Fitting an antibody to a sucrose-phosphatase C-terminal domain

How can antibody loops grip a surface that mixes oily side chains with amides and charges? Covering hydrophobic groups is favorable, but polar groups buried alongside them lose their water and need new hydrogen-bond partners. The target posing this problem is a sucrose-phosphatase C-terminal domain-containing protein from a Chloroflexota bacterium. All structures and binding outcomes here are computed, not measured.

Target sequence: MNMSERVNREIGELHQFFEDWFLGKLPQTKEAFARFSSHMAEDFHIIPPSGAIISREELINNLWNAHNNTDAEFKIWVENIQVYVRPSFIYATYEEWQRRDGETTVRLSTAIFQEIEGAANQLQWLHVHETWMKP

Starting antibody Fv: VH: QVQLQQPGAELVMPGASVKLSCKASGYTFTSYYMHWVKQRPGEGLEWIGEIQTKKGTTNDNQKFKGKATLTVDKSSSTAYMQLSSLTSEDSAVYYCARSSWEGFFGNYIDYWGQGTSVTVSS VL: DIQMTQSPSSLSASLGGKVTITCKASQDISKKLAWYQHKPGKGPRLLIHYTSVLQPGIPSRFSGSGSGRDYSFSISNLEPVDIATYYCLQYYSLFTFGAGTKLELK

Modelled complex:
């Protein structure tokens, strides 16, 4: 499987994890949560469209506490993944779509990856930066 | 528009119970937690508890154990708080308030009702 | 239980000025702190969540900062409409309000 296929799979699978987690379709256990937490580098940060800088530790705490806290009409998915392979890292751009309570939102996201052994898809997330996009 | 509608006032006798209502509209009721907050005259805001409207489970401020009981009626999109064994200490304005859902920021309170003024007469 | 210590309890400032209000948590709350404006006869209004994220429609003259246990809220270019009581709220573990700060204009 080439790098582009691995990156597409990792991005898609992680967003499916978020949907299932928020809807309570997964058990609230360290084992189930590890699909997210084990794939984040120790110094991982995300910058959502608000411009806040959220560390790995803050994100883990927020997502853990977000388990099963929304209605069945919540959906999160990704579109238009573009993968860019560089000598020392991989980055991708994609659209993160959400539908919640009759509202549709879209973020244009940039993610940076490093290869890692033993992880699903053999990819580790280093950083995500997001901006708002019109649906 | 998100709206949380509360009755303006309740006059009640000491030792009685009262059931306060909070009718939600403009959003999917079962996707958000509902909170209740107390404010005595001249005092600050005090969190009473929250209810997960989908499952009916609660988290409560220990200070209000045995005093406040939180419930919901999903079919009418209405949250309730029953206050029992009323004393003058329970005379206050009581707000209902909704948690925002932001999976990456946590659940903070984003919309408030106008409050119900409860007076416990002697 | 997480305790929130809000300072000052009241303050008086001039139009066009700047004020700063602080809240100190009894433990690290991972930036899960919100600020509310409360005017007589109305429900509180959310201004800021997650320490520094402004709600839509809130003017940029409102700002928040902090981390760990120590948090600040500022209003610059004060206007008459800013007369209110302001509260912090931690939402890291259960929910705790600060005692409030009453803002008056000179």
């Amino acid at each position: 499987m080439n790098m582009s296929e691995r990156v597409n799979r990792e991005i898609g699978e992680l967003h499916q994890f978020f949907e299932d987690w928020f809807l309570g379709k997964l058990p609230q256990t360290k084992e189930a949560f590890a699909r997210f937490s084990s794939h984040m580098a120790e110094d991982f940060h995300i910058i959502p469209p608000s411009g806040a800088i959220i560390s790995r530790e803050e994100l883990i705490n927020n997502l853990w506490n977000a388990h099963n806290n929304t209605d069945a009409e919540f959906k999160i998915w990704v579109e238009n993944i573009q993968v860019y392979v560089r000598p020392s890292f991989i980055y991708a751009t994609y659209e993160e779509w959400q539908r919640r309570d009759g509202e549709t939102t879209v973020r244009l996201s940039t993610a940076i990856f490093q290869e890692i052994e033993g992880a699903a898809n053999q990819l580790q997330w280093l950083h995500v930066h997001e901006t708002w996009m019109k649906p | 528009q998100v709206q949380l509608q509360q009755p303006g006032a309740e006059l009640v006798m000491p030792g009685a119970s009262v059931k306060l209502s909070c009718k939600a509209s403009g959003y999917t009721f079962t996707s958000y937690y509902m909170h209740w907050v107390k404010q005595r005259p001249g005092e600050g805001l005090e969190w009473i508890g929250e209810i997960q409207t989908k499952k009916g489970t609660t988290n409560d401020n220990q200070k209000f154990k045995g005093k406040a009981t939180l419930t919901v009626d999903k079919s009418s999109s209405t949250a309730y708080m029953q206050l029992s064994s009323l004393t003058s200490e329970d005379s206050a304005v009581y707000y209902c308030a909704r948690s925002s859902w932001e999976g990456f920021f946590g659940n903070y309170i984003d919309y408030w009702g106008q409050g119900t003024s409860v007076t416990v007469s002697s | 239980d997480i305790q929130m210590t809000q300072s000052p309890s009241s303050l008086s400032a001039s139009l066009g000025g700047k004020v700063t209000i602080t809240c100190k948590a009894s433990q690290d709350i991972s930036k899960k702190l919100a600020w509310y404006q409360h005017k007589p006869g109305k429900g509180p209004r959310l201004l800021i969540h997650y320490t520094s994220v402004l709600q839509p429609g809130i003017p940029s003259r409102f700002s928040g900062s902090g981390s760990g246990r120590d948090y600040s809220f500022s209003i610059s270019n004060l206007e008459p409409v800013d007369i209110a009581t302001y509260y912090c709220l931690q939402y890291y573990s259960l929910f705790t309000f600060g005692a409030g700060t009453k803002l008056e204009l000179k």

Numbering runs sequentially along each chain, without an antibody numbering scheme. Each step makes one replacement in the baseline, the best design so far.

Problem: Choose one label for the predicted effect of heavy-chain Q52L: beneficial, detrimental, or neutral.

Solution: Strongly detrimental. In CDR-H2, Q52 only grazes target N68 and N69, yet with leucine the model finds no reliable binding arrangement. A polar amide may suit these neighbors or support its own loop, but such faint contacts do not explain the loss. Q52 stays.

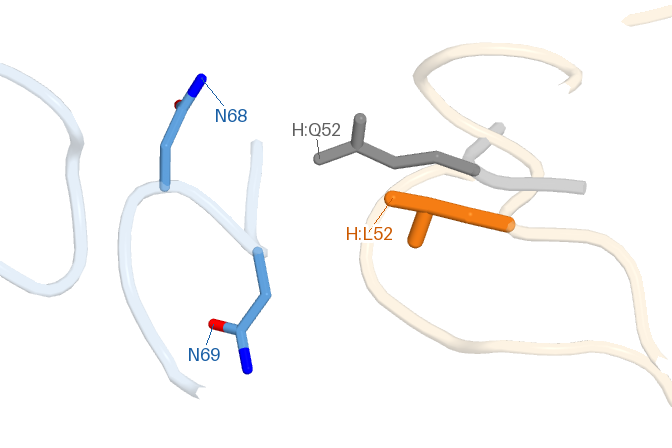
Heavy-chain Q52L beside target N68 and N69, with the old side chain gray, the new one orange and target residues blue. In every panel, a dashed line is a polar contact in that particular model; the text counts only contacts that most of the models share.

Problem: Is predicted binding worse or better with light-chain Y92S?

Solution: Neither; it is about unchanged. Neither residue at this CDR-L3 position keeps a consistent contact with the target, which probably makes the ring dispensable. The baseline retains Y92.

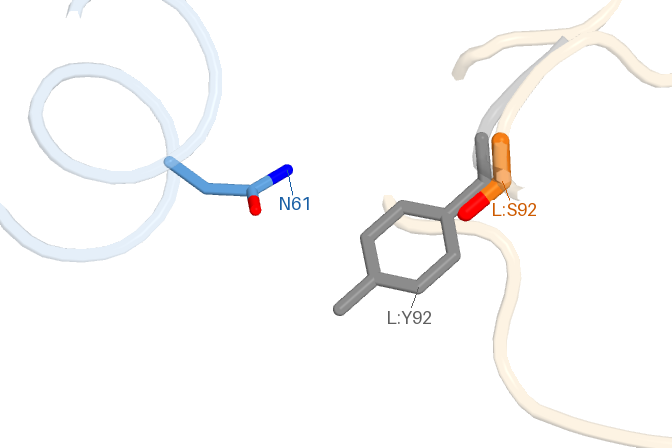
Light-chain Y92S near target N61.

Problem: Would light-chain Y50R be preferred over the baseline for engaging the target?

Solution: No, the baseline is predicted to bind better. Y50 in CDR-L2 rests against target A52 and I54, while the arginine variant cannot be placed with confidence. A flexible, charged side chain is probably a poor cover for this hydrophobic patch. Y50 stays.

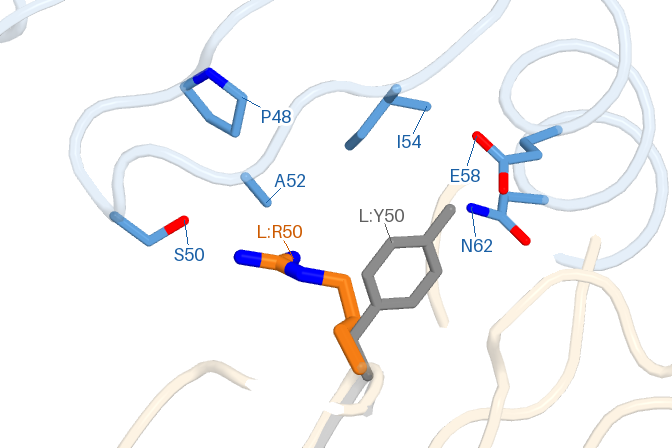
Light-chain Y50R, overlaid on the earlier pose, with target A52, I54 and E58.

Problem: Good or bad for predicted binding: heavy-chain S31Y?

Solution: Very bad. S31 in CDR-H1 hydrogen-bonds to the backbone of target D71. Tyrosine leaves the complex without a convincing pose, perhaps because its long ring cannot fit so close to the target loop. The replacement is dropped.

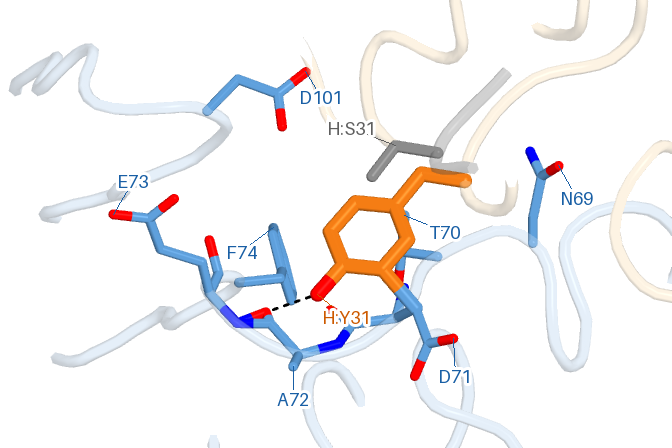
Heavy-chain S31Y beside target N69, T70, D71 and A72.

Problem: May I ask whether heavy-chain K54T is bad news for predicted binding?

Solution: Yes, very bad news. K54 in CDR-H2 donates a hydrogen bond to the backbone of target T70. With threonine, no dependable pose emerges. The shorter side chain probably cannot span the gap, and it gives up a positive charge near target D71. K54 stays.

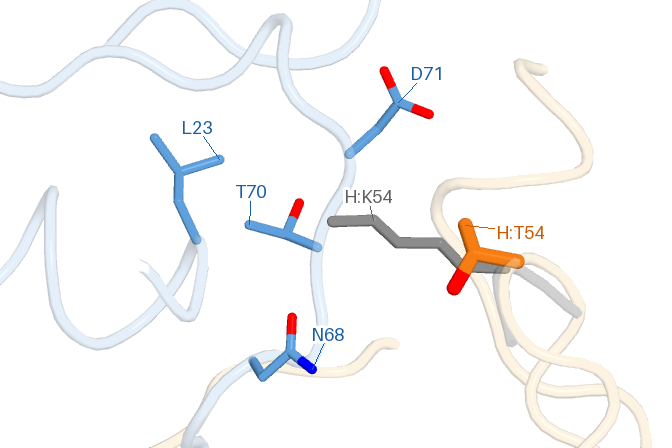
Heavy-chain K54T, overlaid on the earlier pose, with target N68, T70 and D71.

Problem: Is heavy-chain F104Y predicted to be beneficial, detrimental, or neutral?

Solution: Strongly beneficial. In CDR-H3, F104 lies against target F18, L59 and L63, with a backbone hydrogen bond to N62. Tyrosine instead nestles against target I46, P48, I54 and L59 and hydrogen-bonds to R107 and E130. Its hydroxyl can both donate and accept, so it plausibly satisfies these charged residues while the ring stays among hydrophobic ones. Heavy-chain W101 also moves, leaving target F22, N69 and T70 for N62 and N65. Y104 enters the baseline.

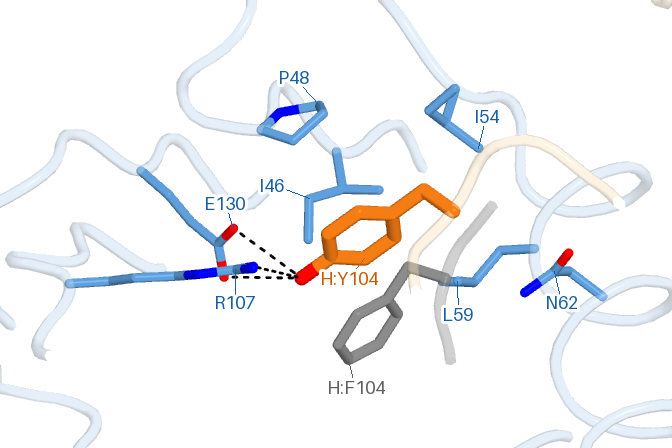
Heavy-chain F104Y among target I46, P48, I54, L59, R107 and E130.

Problem: Is modelled binding worse or better with heavy-chain G103V?

Solution: Better. Valine keeps this CDR-H3 position's backbone hydrogen bond to target N62 and adds packing against L63, probably filling space that glycine leaves empty. Nearby, heavy-chain Y104 gains a backbone hydrogen bond to target N62, although heavy-chain E102 loses its salt bridge to target R100. V103 is carried forward.

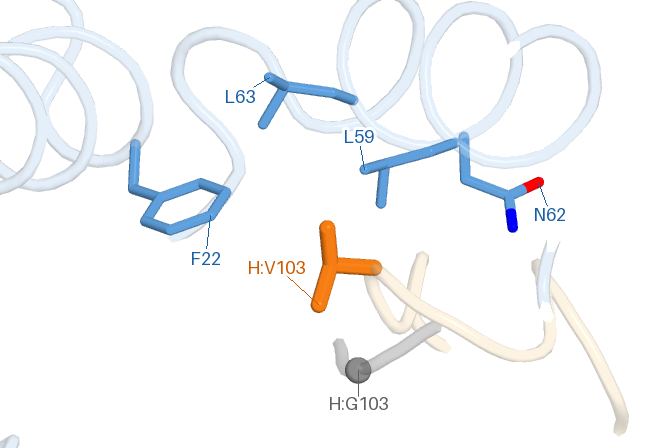
Heavy-chain G103V with target F22, L59, N62 and L63.

Problem: Would heavy-chain W101Y be preferred over the baseline?

Solution: No, the baseline is expected to bind better. W101 in CDR-H3 now lies across target N62, N65 and A66, and its backbone hydrogen-bonds to N69. Tyrosine keeps only the N65 and A66 contacts, suggesting that one ring covers this helix surface less well than two fused rings. W101 stays.

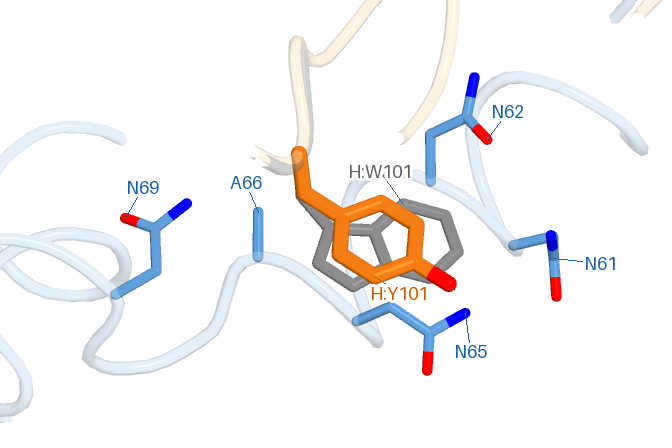
Heavy-chain W101Y with target N62, N65, A66 and N69.

Problem: Good or bad for computed binding: heavy-chain V103S?

Solution: Very bad. Serine still reaches target L63 and also touches F22, but valine's backbone hydrogen bond to N62 disappears. Heavy-chain W101 also slips off target N62 and N65. Valine's branched shape may be what holds the loop in place, and it is retained.

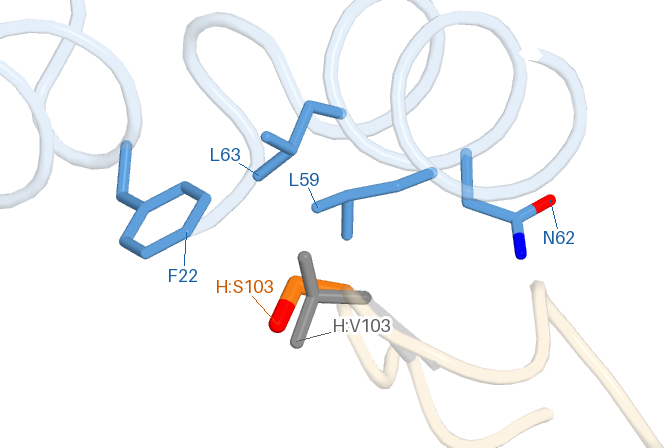
Heavy-chain V103S with target F22, L59, N62 and L63.

Problem: Might heavy-chain W101A be bad news for predicted binding?

Solution: Yes, very bad news. Alanine preserves the contact with target A66 and the backbone hydrogen bond to N69, but uncovers N62 and N65. Heavy-chain K54 also loses a salt bridge to target D71. The backbone bond apparently cannot make up for the missing ring surface. W101 stays.

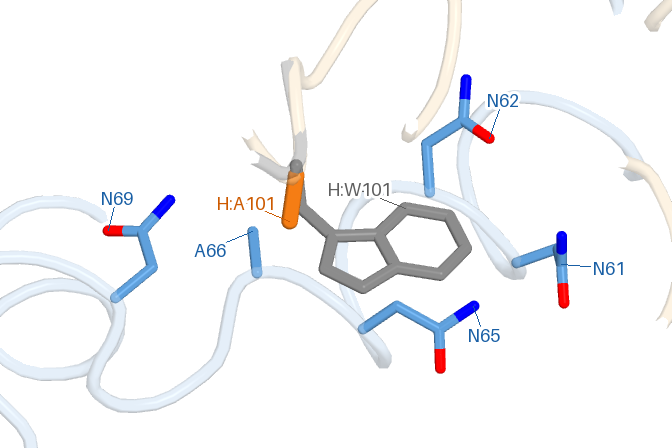
Heavy-chain W101A with target N62, N65, A66 and N69.

Problem: Which label fits the prediction for heavy-chain S31H: beneficial, detrimental, or neutral?

Solution: Beneficial. In this baseline, S31 touches target T70 and hydrogen-bonds to it and to the backbone of D71 and A72. Histidine bonds instead to the N69 backbone and packs along N69, T70 and D71. Target D71 trades its bonds with heavy-chain T30 and K54 for one with heavy-chain T28. A compact polar ring may add coverage where tyrosine is too long, though tyrosine was tried in an earlier baseline. H31 is carried forward.

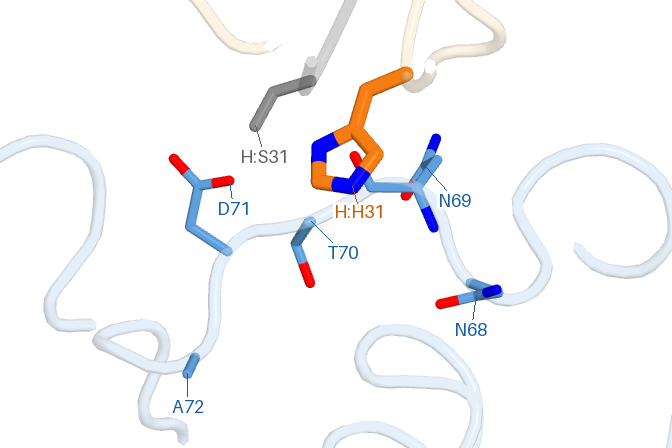
Heavy-chain S31H beside target N69, T70, D71 and A72.

Problem: Is predicted binding worse or better with heavy-chain V103T?

Solution: Neither; it is much the same. Threonine keeps the backbone hydrogen bond to target N62 and the packing against L63, though not valine's current contact with F22. Threonine shares valine's branching and serine's hydroxyl, so shape seems to matter more here than polarity. The baseline keeps V103.

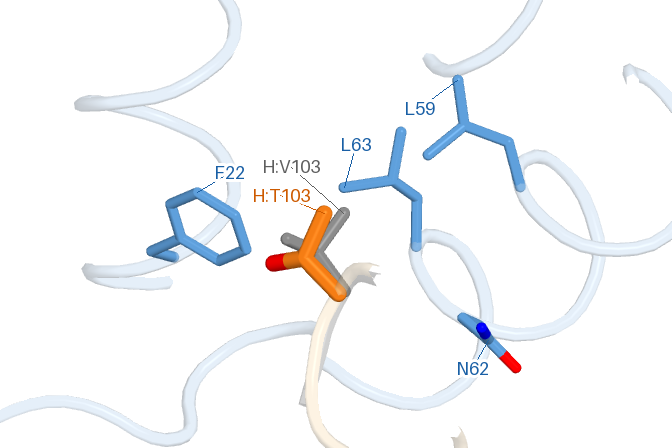
Heavy-chain V103T with target F22, L59, N62 and L63.

Problem: Would the heavy-chain Y104S variant be preferred over the baseline?

Solution: No, the baseline is predicted to bind far better, and the variant has no trustworthy pose. Serine has a hydroxyl, but presumably can neither fill the space among target I46, P48, I54 and L59 nor reach R107 and E130 as tyrosine does. Y104 stays.

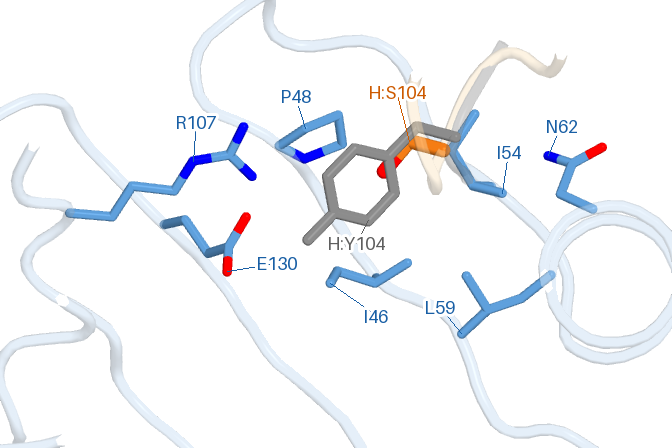
Heavy-chain Y104S among target I46, P48, I54, L59, R107 and E130.

Problem: Good or bad for modelled binding: heavy-chain G106L?

Solution: Very bad. Both residues at this CDR-H3 position merely brush target N62, but with leucine the whole pose shifts. New CDR-H3 contacts form, while heavy-chain H31 leaves target N69 and T70, and heavy-chain T28 loses target D71. The local contact does not explain this; the loop may need glycine's small size or backbone freedom. G106 stays.

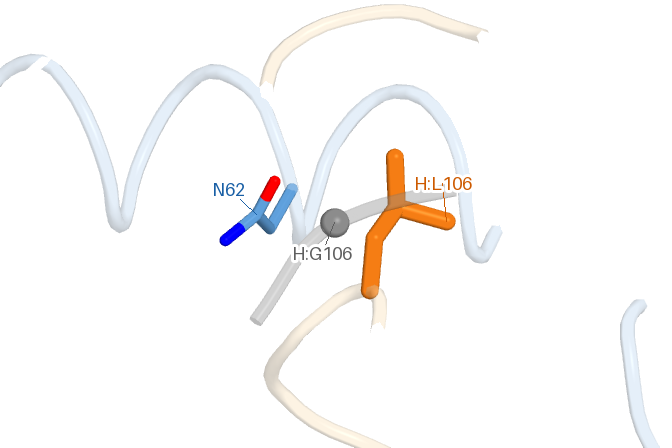
Heavy-chain G106L near target N62.

Problem: If you don't mind my asking, is heavy-chain W101N bad news for predicted binding?

Solution: Yes, very bad news. Tryptophan covers target N62, N65 and A66, whereas asparagine yields no well-defined complex. An amide could in principle pair with the target's asparagines, but broad coverage appears to count for more. W101 stays.

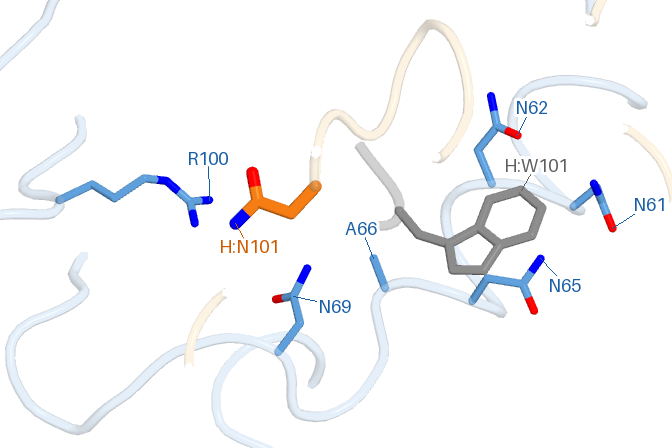
Heavy-chain W101N with target N62, N65, A66 and N69.

The best design carries heavy-chain S31H, G103V and F104Y. It has a confidently modelled interface and is predicted to bind far better than the start.

Final design: VH: QVQLQQPGAELVMPGASVKLSCKASGYTFTHYYMHWVKQRPGEGLEWIGEIQTKKGTTNDNQKFKGKATLTVDKSSSTAYMQLSSLTSEDSAVYYCARSSWEVYFGNYIDYWGQGTSVTVSS VL: DIQMTQSPSSLSASLGGKVTITCKASQDISKKLAWYQHKPGKGPRLLIHYTSVLQPGIPSRFSGSGSGRDYSFSISNLEPVDIATYYCLQYYSLFTFGAGTKLELK

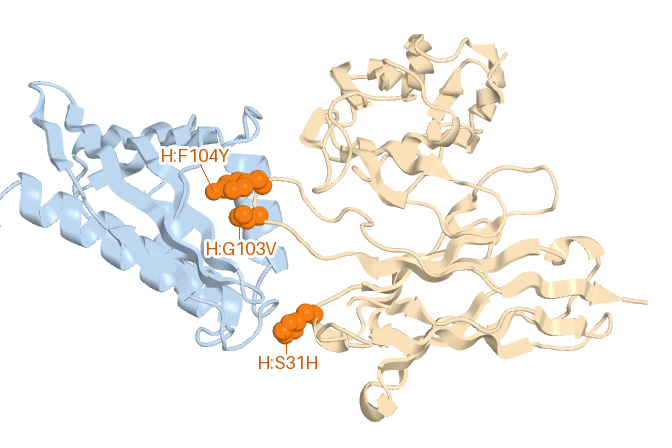
The final complex, with the target pale blue, the binder pale orange and side chains that differ from the start as orange spheres.

What does this target want? The predictions favor an interface centered on CDR-H3. Heavy-chain 104 does best as tyrosine, packing among target I46, P48, I54 and L59 while bonding to R107 and E130. Heavy-chain 103 favors a small branched residue, valine or threonine, against target L63, and heavy-chain 101 favors tryptophan across target N62, N65 and A66. Heavy-chain F105, never varied, and light-chain Y50 add aromatic cover around target I54.

Along the target loop from N68 to D71, the predictions favor polar partners: histidine at heavy-chain 31 and a long lysine at heavy-chain 54. They also favor keeping heavy-chain Q52 and G106, despite their faint contacts, while light-chain 92 tolerates serine. They argue against smaller side chains at heavy-chain 54, 101 and 104, serine at heavy-chain 103, tyrosine at heavy-chain 31, leucine at heavy-chain 52 or 106, and arginine at light-chain 50.